Designing a nanobody against bacterial MsrA

An arginine stands out from the helical patch where this nanobody sits on bacterial peptide methionine sulfoxide reductase, MsrA, placing a positive charge among leucines and tyrosines. All structures and changes in binding described here come from a computational model that assesses predicted interfaces, and none is measured.

Target sequence: MPRLLTLLLCLCPILAMAQQTATATFAGGCFWCMEQPFDQLPGVISTTVGYTGGKTKTPTYKAVSGGKTGHTEAVQIVYDPSKVSYKELLAIYWRNIDPTVSNKQFCDKGSQYRAEIFYHNQQQKQLAQQSKQDIINSKQVPKVVTPITKASKFYPAEDYHQNYYEKNPVRYKLYRKLCGRDKRLDELWD

Starting nanobody: QVQLVESGGGLVQAGGSLRLSCAASGFTFSNVLMWWYRQAPGKEREWVAAIYTGTGETWYADSVKGRFTISRDNAKNTVYLQMNSLKPEDTAVYYCNVNGYFSPSPGDDYWGQGTQVTVSA

A model of the two together, with the target as the first chain:
């Protein structure tokens, strides 16, 4: 009798392995600002800020800030696609960047602060391209120059950069105000 | 190399005043966010005041608003904290801090060694 109950308990790990996650990677300037709109979104499992899209191996914050690595600051999002779609993530992304400029975002100038969508598969590529075309067709902004690029290796940033908006709320709020990010976003999207 | 040197701390009676200075070197002083923090024994370090050296705009923690004034002198690369109406709860080590070009340089988050302020009843 007690040996039959033990066999039923061994099936629980198989159900946990059936869960699917997906990964999205976005650049939009300062990755502290890019993390906040996604980190507490229902269906998002985790956010990680870091560097991607460049040529150098094992980049550091200081190396990327020098502007010669080819990397950009970015957020990588692990999400449950049954709870939030890539299309919904794209809608949030566009509302949080300036799509009219190259090699800068708001107060941060240089290719390391560019906007860019990094797709991980063909469906993400198609959805990103469609979302960009939809914004162009709406004429809500004068142009959309944001590149859509195949994802490459993502390098997590140093731990003190992770969840910065939460760990350092006063510093984050003052940075965001002084950079003029919200004022510019209102001009673009409102 | 970035250096921050605090001075002006000391012992003062409640209701008194002190002026702290933070002399900065090793970086471009314009367009940075400068901070005063404090740490009382057994407490976490907490922010007190901030100034943006570009415009002179200032911010204060609720506990010091109306009593403390942060200011800067860009020609001397110096930030000041004028502390008036001091209370025993203001007793702490006061630290100067710079966060480089305010967002992109959190790795340039530099601290002075601190200056002791003691407010007696």
């Amino acid at each position: 009798m007690p040996r039959l109950l033990t066999l039923l308990l061994c099936l629980c790990p198989i159900l946990a392995m059936a869960q699917q996650t997906a990964t999205a990677t976005f650049a939009g300037g300062c990755f502290w600002c890019m993390e906040q709109p996604f980190d507490q979104l229902p269906g998002v499992i985790s956010t990680t800020v870091g560097y991607t899209g460049g040529k150098t191996k094992t980049p550091t914050y200081k190396a990327v800030s020098g502007g010669k690595t080819g990397h950009t600051e970015a957020v990588q999002i692990v999400y449950d696609p049954s709870k939030v779609s890539y299309k919904e993530l794209l809608a949030i992304y566009w509302r949080n960047i300036d799509p009219t400029v190259s090699n800068k975002q708001f107060c941060d100038k240089g290719s390391q602060y560019r906007a860019e969508i990094f797709y991980h598969n063909q469906q993400q590529k198609q959805l990103a391209q469609q979302s960009k075309q939809d914004i162009i067709n709406s004429k809500q902004v004068p142009k959309v120059v944001t590149p859509i690029t195949k994802a490459s290796k993502f390098y997590p940033a140093e731990d003190y950069h992770q969840n910065y908006y939460e760990k350092n709320p006063v510093r984050y709020k003052l940075y965001r105000k002084l950079c003029g990010r919200d004022k510019r976003l209102d001009e673009l999207w409102d | 190399q970035v250096q921050l040197v605090e001075s002006g701390g000391g012992l003062v009676q409640a209701g008194g005043s002190l002026r702290l200075s933070c002399a900065a070197s090793g970086f471009t002083f314009s367009n940075v966010l400068m901070w005063w923090y404090r740490q009382a024994p057994g407490k976490e370090r907490e922010w007190v005041a901030a100034i943006y050296t570009g415009t002179g705009e200032t911010w204060y923690a609720d506990s010091v608003k109306g009593r403390f004034t942060i200011s800067r002198d860009n020609a001397k690369n110096t930030v000041y904290l004028q502390m008036n109406s001091l209370k025993p709860e203001d007793t702490a080590v006061y630290y100067c801090n710079v966060n480089g070009y305010f967002s992109p340089s959190p790795g340039d988050d530099y601290w002075g060694q601190g200056t002791q302020v003691t407010v007696s009843a």

Numbering runs sequentially along each chain, without an antibody scheme. The arginine is target Arg171, which initially hydrogen-bonds to binder Tyr37 and Asn97 and forms a salt bridge with binder Asp109. Binder Leu33, Trp35, Trp47, Tyr52, Trp59 and Phe102 cover the neighbouring surface of target Val170, Leu174, Tyr175 and Leu178. Binder Glu57 and Asp108 pair with target Lys177 and Lys62, respectively. Each mutant is built on and compared with the working design, the best so far.

1. N99E+S103T+S105N, all in CDR3, is predicted to bind worse than the starting design. Binder Asn99 only grazes target Tyr164 and Arg171, whereas Glu99 lies against the arginine and forms a salt bridge. Positions 103 and 105 have no lasting hold on the target before or after. Binder Tyr101 gains a hydrogen bond to target Asp108, but binder Phe102 leaves target Tyr175, and the new polar contacts may not repay that lost packing. The starting design stays.

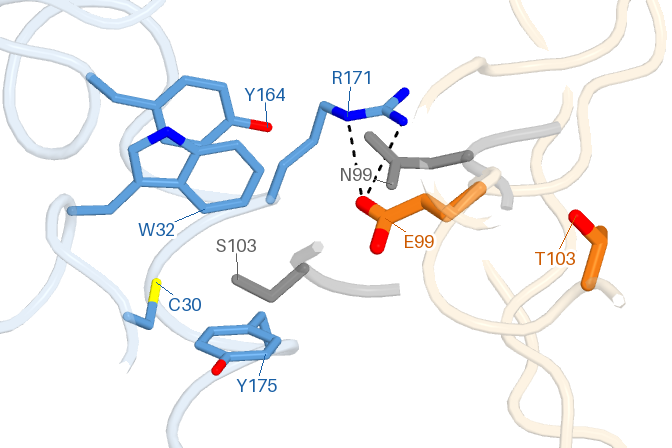
N99E and S103T near target Tyr164, Arg171 and Tyr175, with old side chains gray, new ones orange and target residues blue. In every panel, a dashed line is a polar contact in that particular model; the text goes by what most predictions agree on, which may be fewer bonds.

2. With N97W+G107E in CDR3, predicted binding is far worse, and neither mutation is kept. Binder Trp97 rests against target Arg171 but gives up the hydrogen bond that Asn97 makes. Binder Gly107, which skims target Tyr61 and Tyr160, becomes a glutamate close to target Glu158. Both the lost bond and repulsion between the acids are plausible costs.

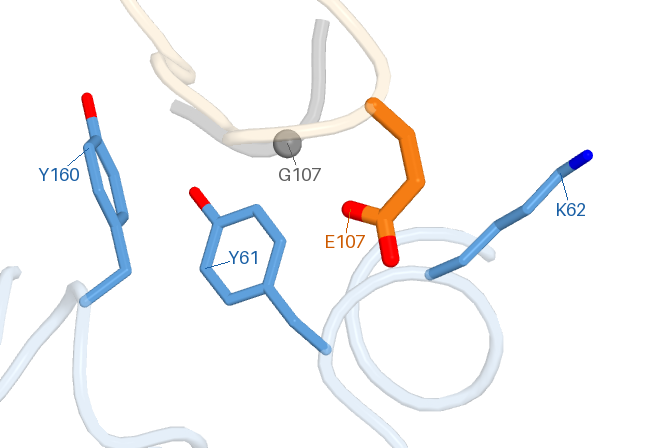
G107E with target Tyr61, Lys62 and Tyr160.

3. The W59Y+P106G mutant is predicted to bind worse and is dropped. In CDR2, Trp59 spans target Leu174 and Leu178, while the smaller tyrosine reaches only Leu174. In CDR3, position 106 brushes target Tyr61 as either proline or glycine. The mutant probably buries less hydrophobic surface, and glycine may also loosen the loop.

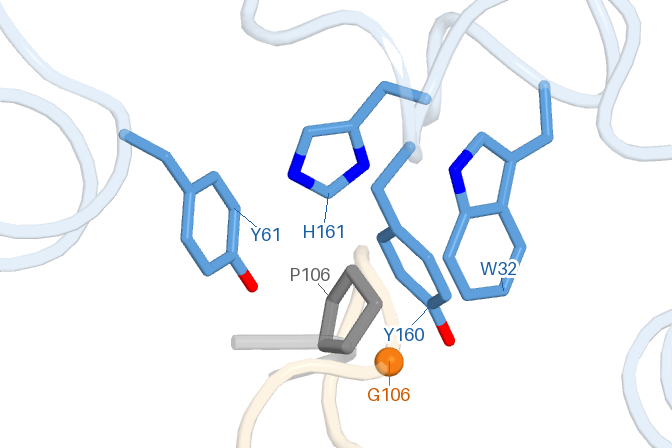
P106G with target Trp32, Tyr61, Tyr160 and His161.

4. L33I+Y101P is also predicted to bind worse, leaving the starting design in place. CDR1 Leu33 touches target Leu174 and Leu178, but isoleucine here keeps only Leu178. In CDR3, Tyr101 has a faint contact with target Asp108, and proline instead settles against target Trp32 and Tyr175. That gain may be outweighed by the lost leucine contact or by proline's constraint on the backbone.

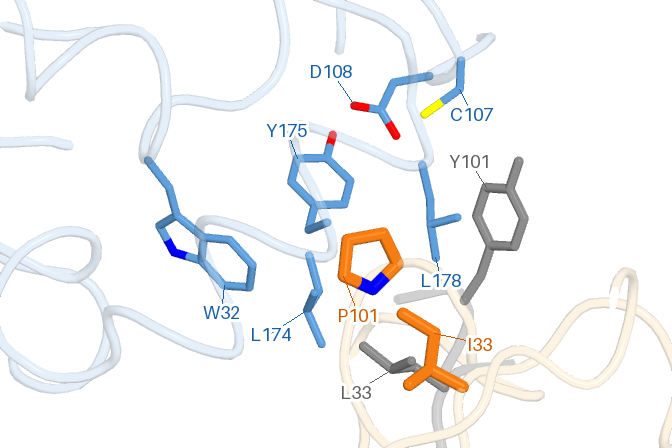
Y101P and L33I with target Trp32, Leu174, Tyr175 and Leu178.

5. For Y52I+S103L, the prediction is far worse binding, and the pair is discarded. CDR2 Tyr52 normally lies on target Leu178, while CDR3 Ser103 makes no consistent contact. The mutant cannot be placed reliably on the target, so its contacts offer no explanation. Losing the aromatic ring is one possible cause.

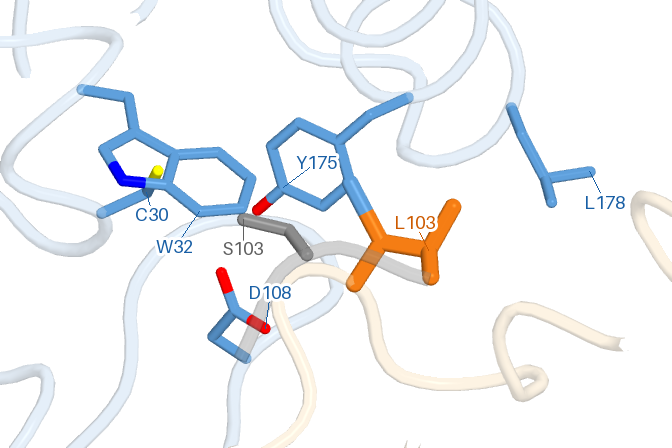
S103L with target Trp32, Tyr175 and Leu178.

6. Y101R+F102L, at adjacent CDR3 positions, is predicted to bind better. Where Tyr101 hardly engages the target, Arg101 lies along target Cys30, Trp32 and Tyr175, hydrogen-bonds to Tyr61 and forms a salt bridge with Glu73. Arginine seems well suited to this recess, since its long stem can run past aromatic walls and deliver a charge to the acid. Binder Leu102 preserves the contacts of Phe102 with target Tyr175 and Leu178. The contacts point to the arginine, though the mutations are not tested separately. Both enter the working design.

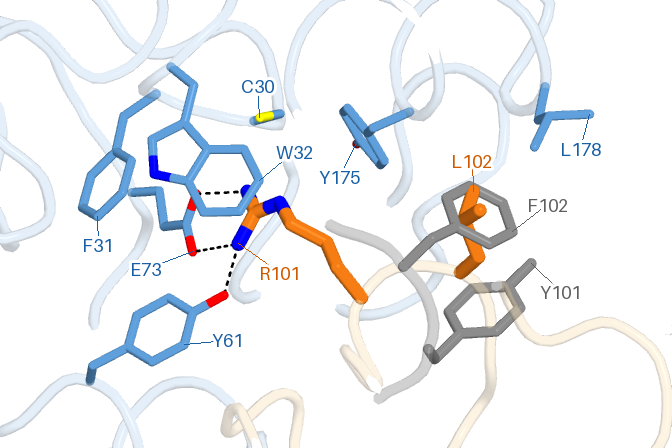
Y101R and F102L with target Cys30, Trp32, Tyr61, Glu73, Tyr175 and Leu178.

7. W59M+P106E+D108E is predicted to bind far worse than this new working design and is set aside. Binder Met59 keeps target Leu174 and Leu178 and adds Lys177. In CDR3, however, Glu106 loses the backbone hydrogen bond that Pro106 now makes to target Ser65, and Glu108 loses the light contact of Asp108 with target Tyr61 and Lys62. The nanobody moves: its Trp47 gains target Leu174, but Leu33 leaves that residue, Trp35 leaves Val170, and Tyr37 no longer bonds to Arg171. The cost appears to be spread across the interface.

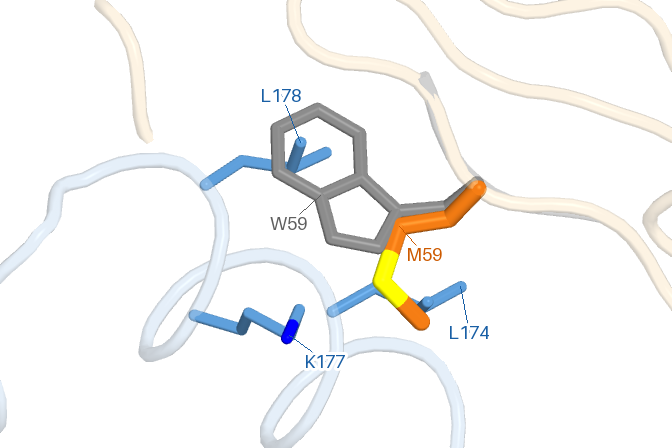
W59M with target Leu174, Lys177 and Leu178, the old binder overlaid on the new pose.

8. Y52W+L102F+D109N gives far worse predicted binding and is not retained. Binder Trp52 still covers target Leu178, and Phe102 meets target Tyr175 and Leu178 just as leucine does. The clearest change is at CDR3 position 109, where neutral asparagine trades the salt bridge to target Arg171 for a glancing contact. Binder Asn99 moves against the arginine, but probably cannot replace the missing charge.

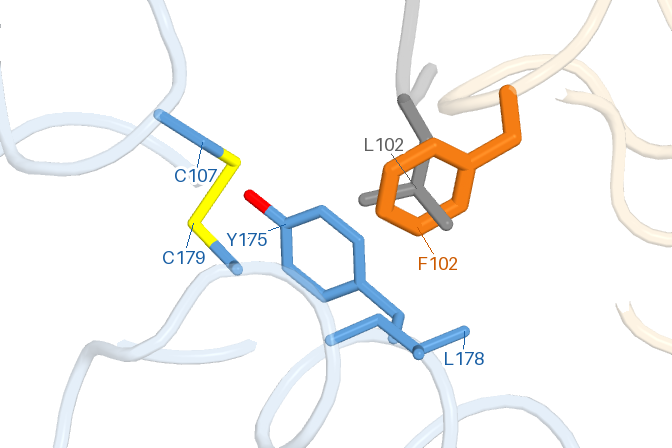
L102F with target Cys107, Tyr175, Leu178 and Cys179.

9. The CDR3 mutant N97E+N99M+D108Y is predicted to bind better. Binder Glu97 turns a hydrogen bond with target Arg171 into a salt bridge. Met99 replaces a marginal asparagine contact with packing against Arg171 and target Tyr175, and Tyr108 lies against target Tyr61 and Lys62, which the aspartate only grazes. The arginine thus has acids at its charged tip and a flexible nonpolar neighbour, a plausible fit to both halves of its chemistry. All three mutations join the working design, their individual shares unresolved.

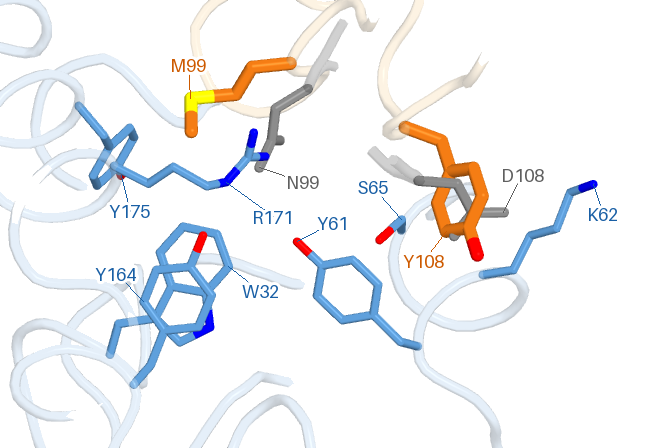
N99M and D108Y with target Tyr61, Lys62, Arg171 and Tyr175.

10. E97T+Y108G is predicted to bind worse, so the working design stands. Short, neutral Thr97 scarcely reaches target Arg171, and the salt bridge is gone. Gly108 has no ring to lay against target Tyr61 and Lys62, keeping only a trace of contact with the former. Binder Pro106 gains packing with target Ser65, while Leu102 loses a contact it has acquired with target Cys179. The result fits a need for charge at 97, bulk at 108, or both.

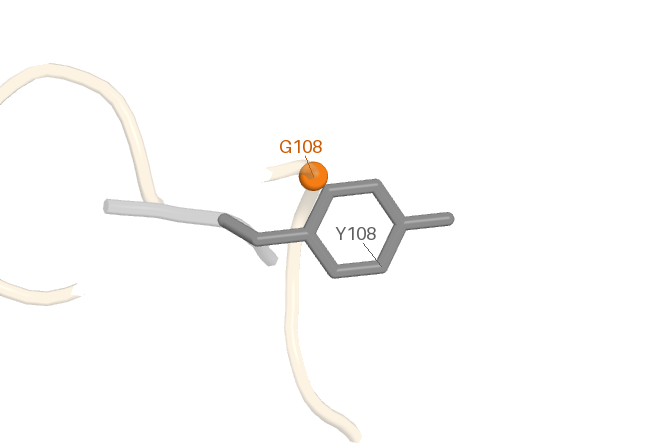
Y108G, with the old binder overlaid on the new pose.

11. Predicted binding is far worse for E97Y+L102V+Y108M, which is rejected. Binder Tyr97, like tryptophan earlier, offers target Arg171 a ring in place of a polar bond. Val102 appears too short to keep leucine's hold on target Tyr175, Leu178 and Cys179, and Met108 retains target Lys62 but loses Tyr61. A new hydrogen bond from binder Asp109 to target Tyr160 does not make up the difference.

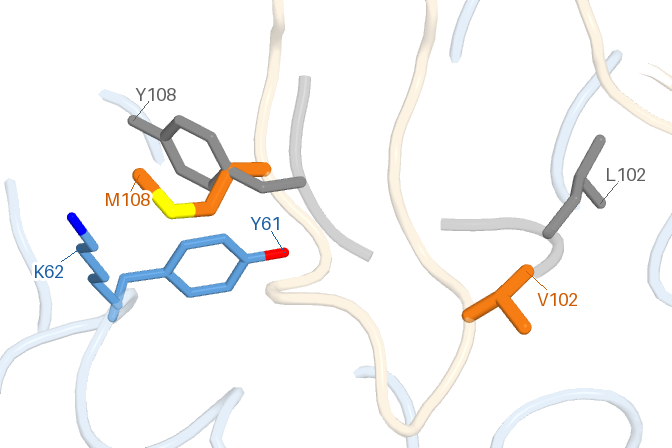
L102V and Y108M with target Tyr61 and Lys62, the old binder overlaid on the new pose.

12. L33I+R101M is predicted to bind far worse and is not carried forward. This time binder Ile33 keeps both target Leu174 and Leu178. Met101, long but uncharged, gives up arginine's whole network, including target Tyr61 and Glu73, and lies on Leu178 instead. As the binder repositions, Met99 gains target Leu174, but Leu102 leaves Leu178 and Cys179, and Tyr108 leaves Tyr61. This suggests that the charged end of Arg101 helps locate the loop.

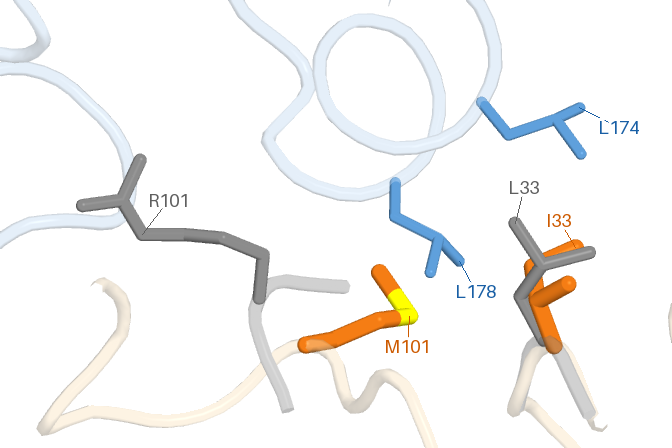
R101M and L33I with target Leu174 and Leu178, the old binder overlaid on the new pose.

13. With E97N+R101P+L102G, the nanobody is predicted to bind far worse, and the working design is unchanged. Binder Asn97 returns to a hydrogen bond with target Arg171 in place of the salt bridge. Pro101 sits against target Cys107 and Leu178, away from Glu73, and Gly102 exchanges leucine's hydrophobic contacts for a slight approach to target Asp108. The binding geometry changes, and binder Tyr108 parts from target Tyr61 and Lys62. Much of the grip of CDR3 seems to go at once.

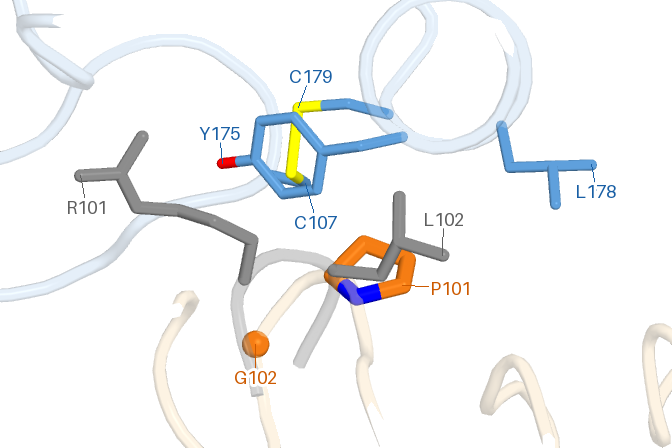
R101P and L102G with target Cys107, Tyr175, Leu178 and Cys179, the old binder overlaid on the new pose.

14. L102E+Y108F is predicted to bind far worse and is dropped. Binder Glu102 abandons target Tyr175, Leu178 and Cys179 and only skims Cys107, as might be expected of a charge offered a nonpolar surface. The binder sits differently, with Phe108 off target Tyr61 and Lys62, and Arg101 separated from target Cys30, Trp32 and Tyr61. Given this rearrangement, the mutant cannot tell us whether the hydroxyl of Tyr108 matters.

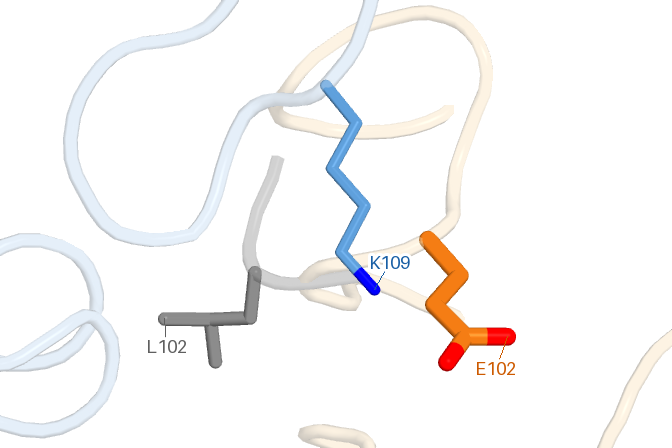
L102E with target Lys109, the old binder overlaid on the new pose.

15. R101N+D109K yields far worse predicted binding and is discarded. It removes the binder's partner for target Glu73 and puts a positive charge where Asp109 pairs with target Arg171. No dependable binding arrangement emerges, so lost attraction and new repulsion are inferences from the working design's contacts.

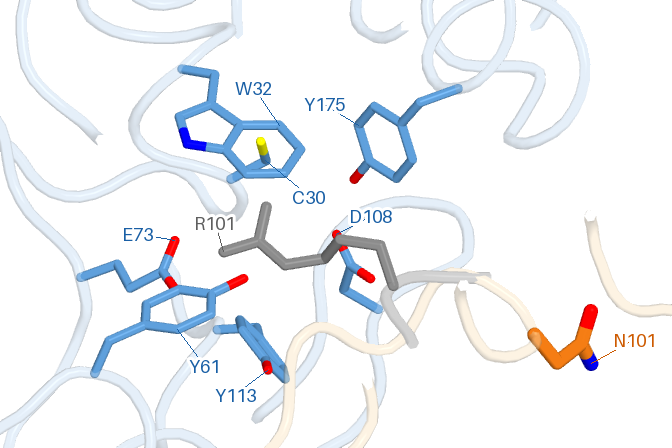
R101N with target Trp32, Tyr61 and Glu73, the mutant overlaid on the earlier design's pose.

16. The R101Y+L102R mutant is predicted to bind far worse and is not adopted. Binder Arg102 takes over the hydrogen bond to target Tyr61 and the salt bridge to Glu73, and rests against Tyr61 and Tyr113, while Tyr101 meets target Cys107. But leucine's hydrophobic contacts and the packing of Arg101 are lost, and the displaced binder lifts Tyr108 off target Tyr61 and Lys62. Reaching Glu73 is apparently not enough when the rest of the loop is out of register.

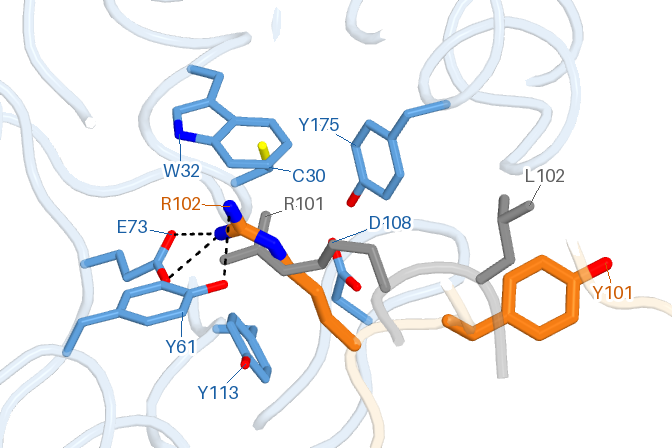
L102R and R101Y with target Tyr61, Glu73 and Tyr113, the old binder overlaid on the new pose.

The best design overall is mutant 9, carrying N97E+N99M+Y101R+F102L+D108Y. It is predicted to bind far better than the starting nanobody, and its interface is modelled with confidence.

Final sequence: QVQLVESGGGLVQAGGSLRLSCAASGFTFSNVLMWWYRQAPGKEREWVAAIYTGTGETWYADSVKGRFTISRDNAKNTVYLQMNSLKPEDTAVYYCEVMGRLSPSPGYDYWGQGTQVTVSA

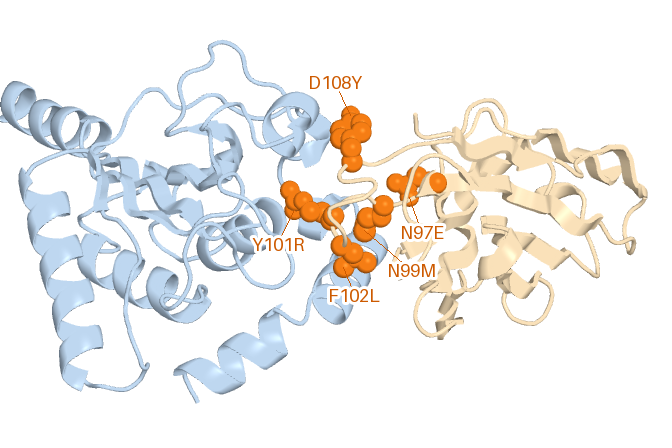
The final complex, with the target pale blue, the binder pale orange and side chains that differ from the start shown as orange spheres.

Because mutations always come in groups, the preferences at single positions remain inferences. The predictions favor a binder that surrounds target Arg171 with acids at 97 and 109, a hydrogen bond from Tyr37 and nonpolar packing from Met99. They favor arginine specifically at 101, running past target Cys30, Trp32 and Tyr175 to Tyr61 and Glu73. Beside it, leucine at 102 covers target Tyr175, Leu178 and Cys179, and tyrosine at 108 covers Tyr61 and Lys62. Binder Leu33, Trp35, Trp47, Tyr52 and Trp59 supply broad hydrophobic cover for the helix bearing target Val170, Leu174 and Leu178, with Glu57 pairing to target Lys177.

The predictions argue against removing the acids at 97 and 109, replacing or moving Arg101, putting a small or charged side chain at 102, shrinking the aromatics at 52, 59 and 108, and bringing an acid near target Glu158. Above all, they favor keeping the charged and hydrophobic contacts together, since a new salt bridge at the expense of neighbouring packing does not improve modelled binding here.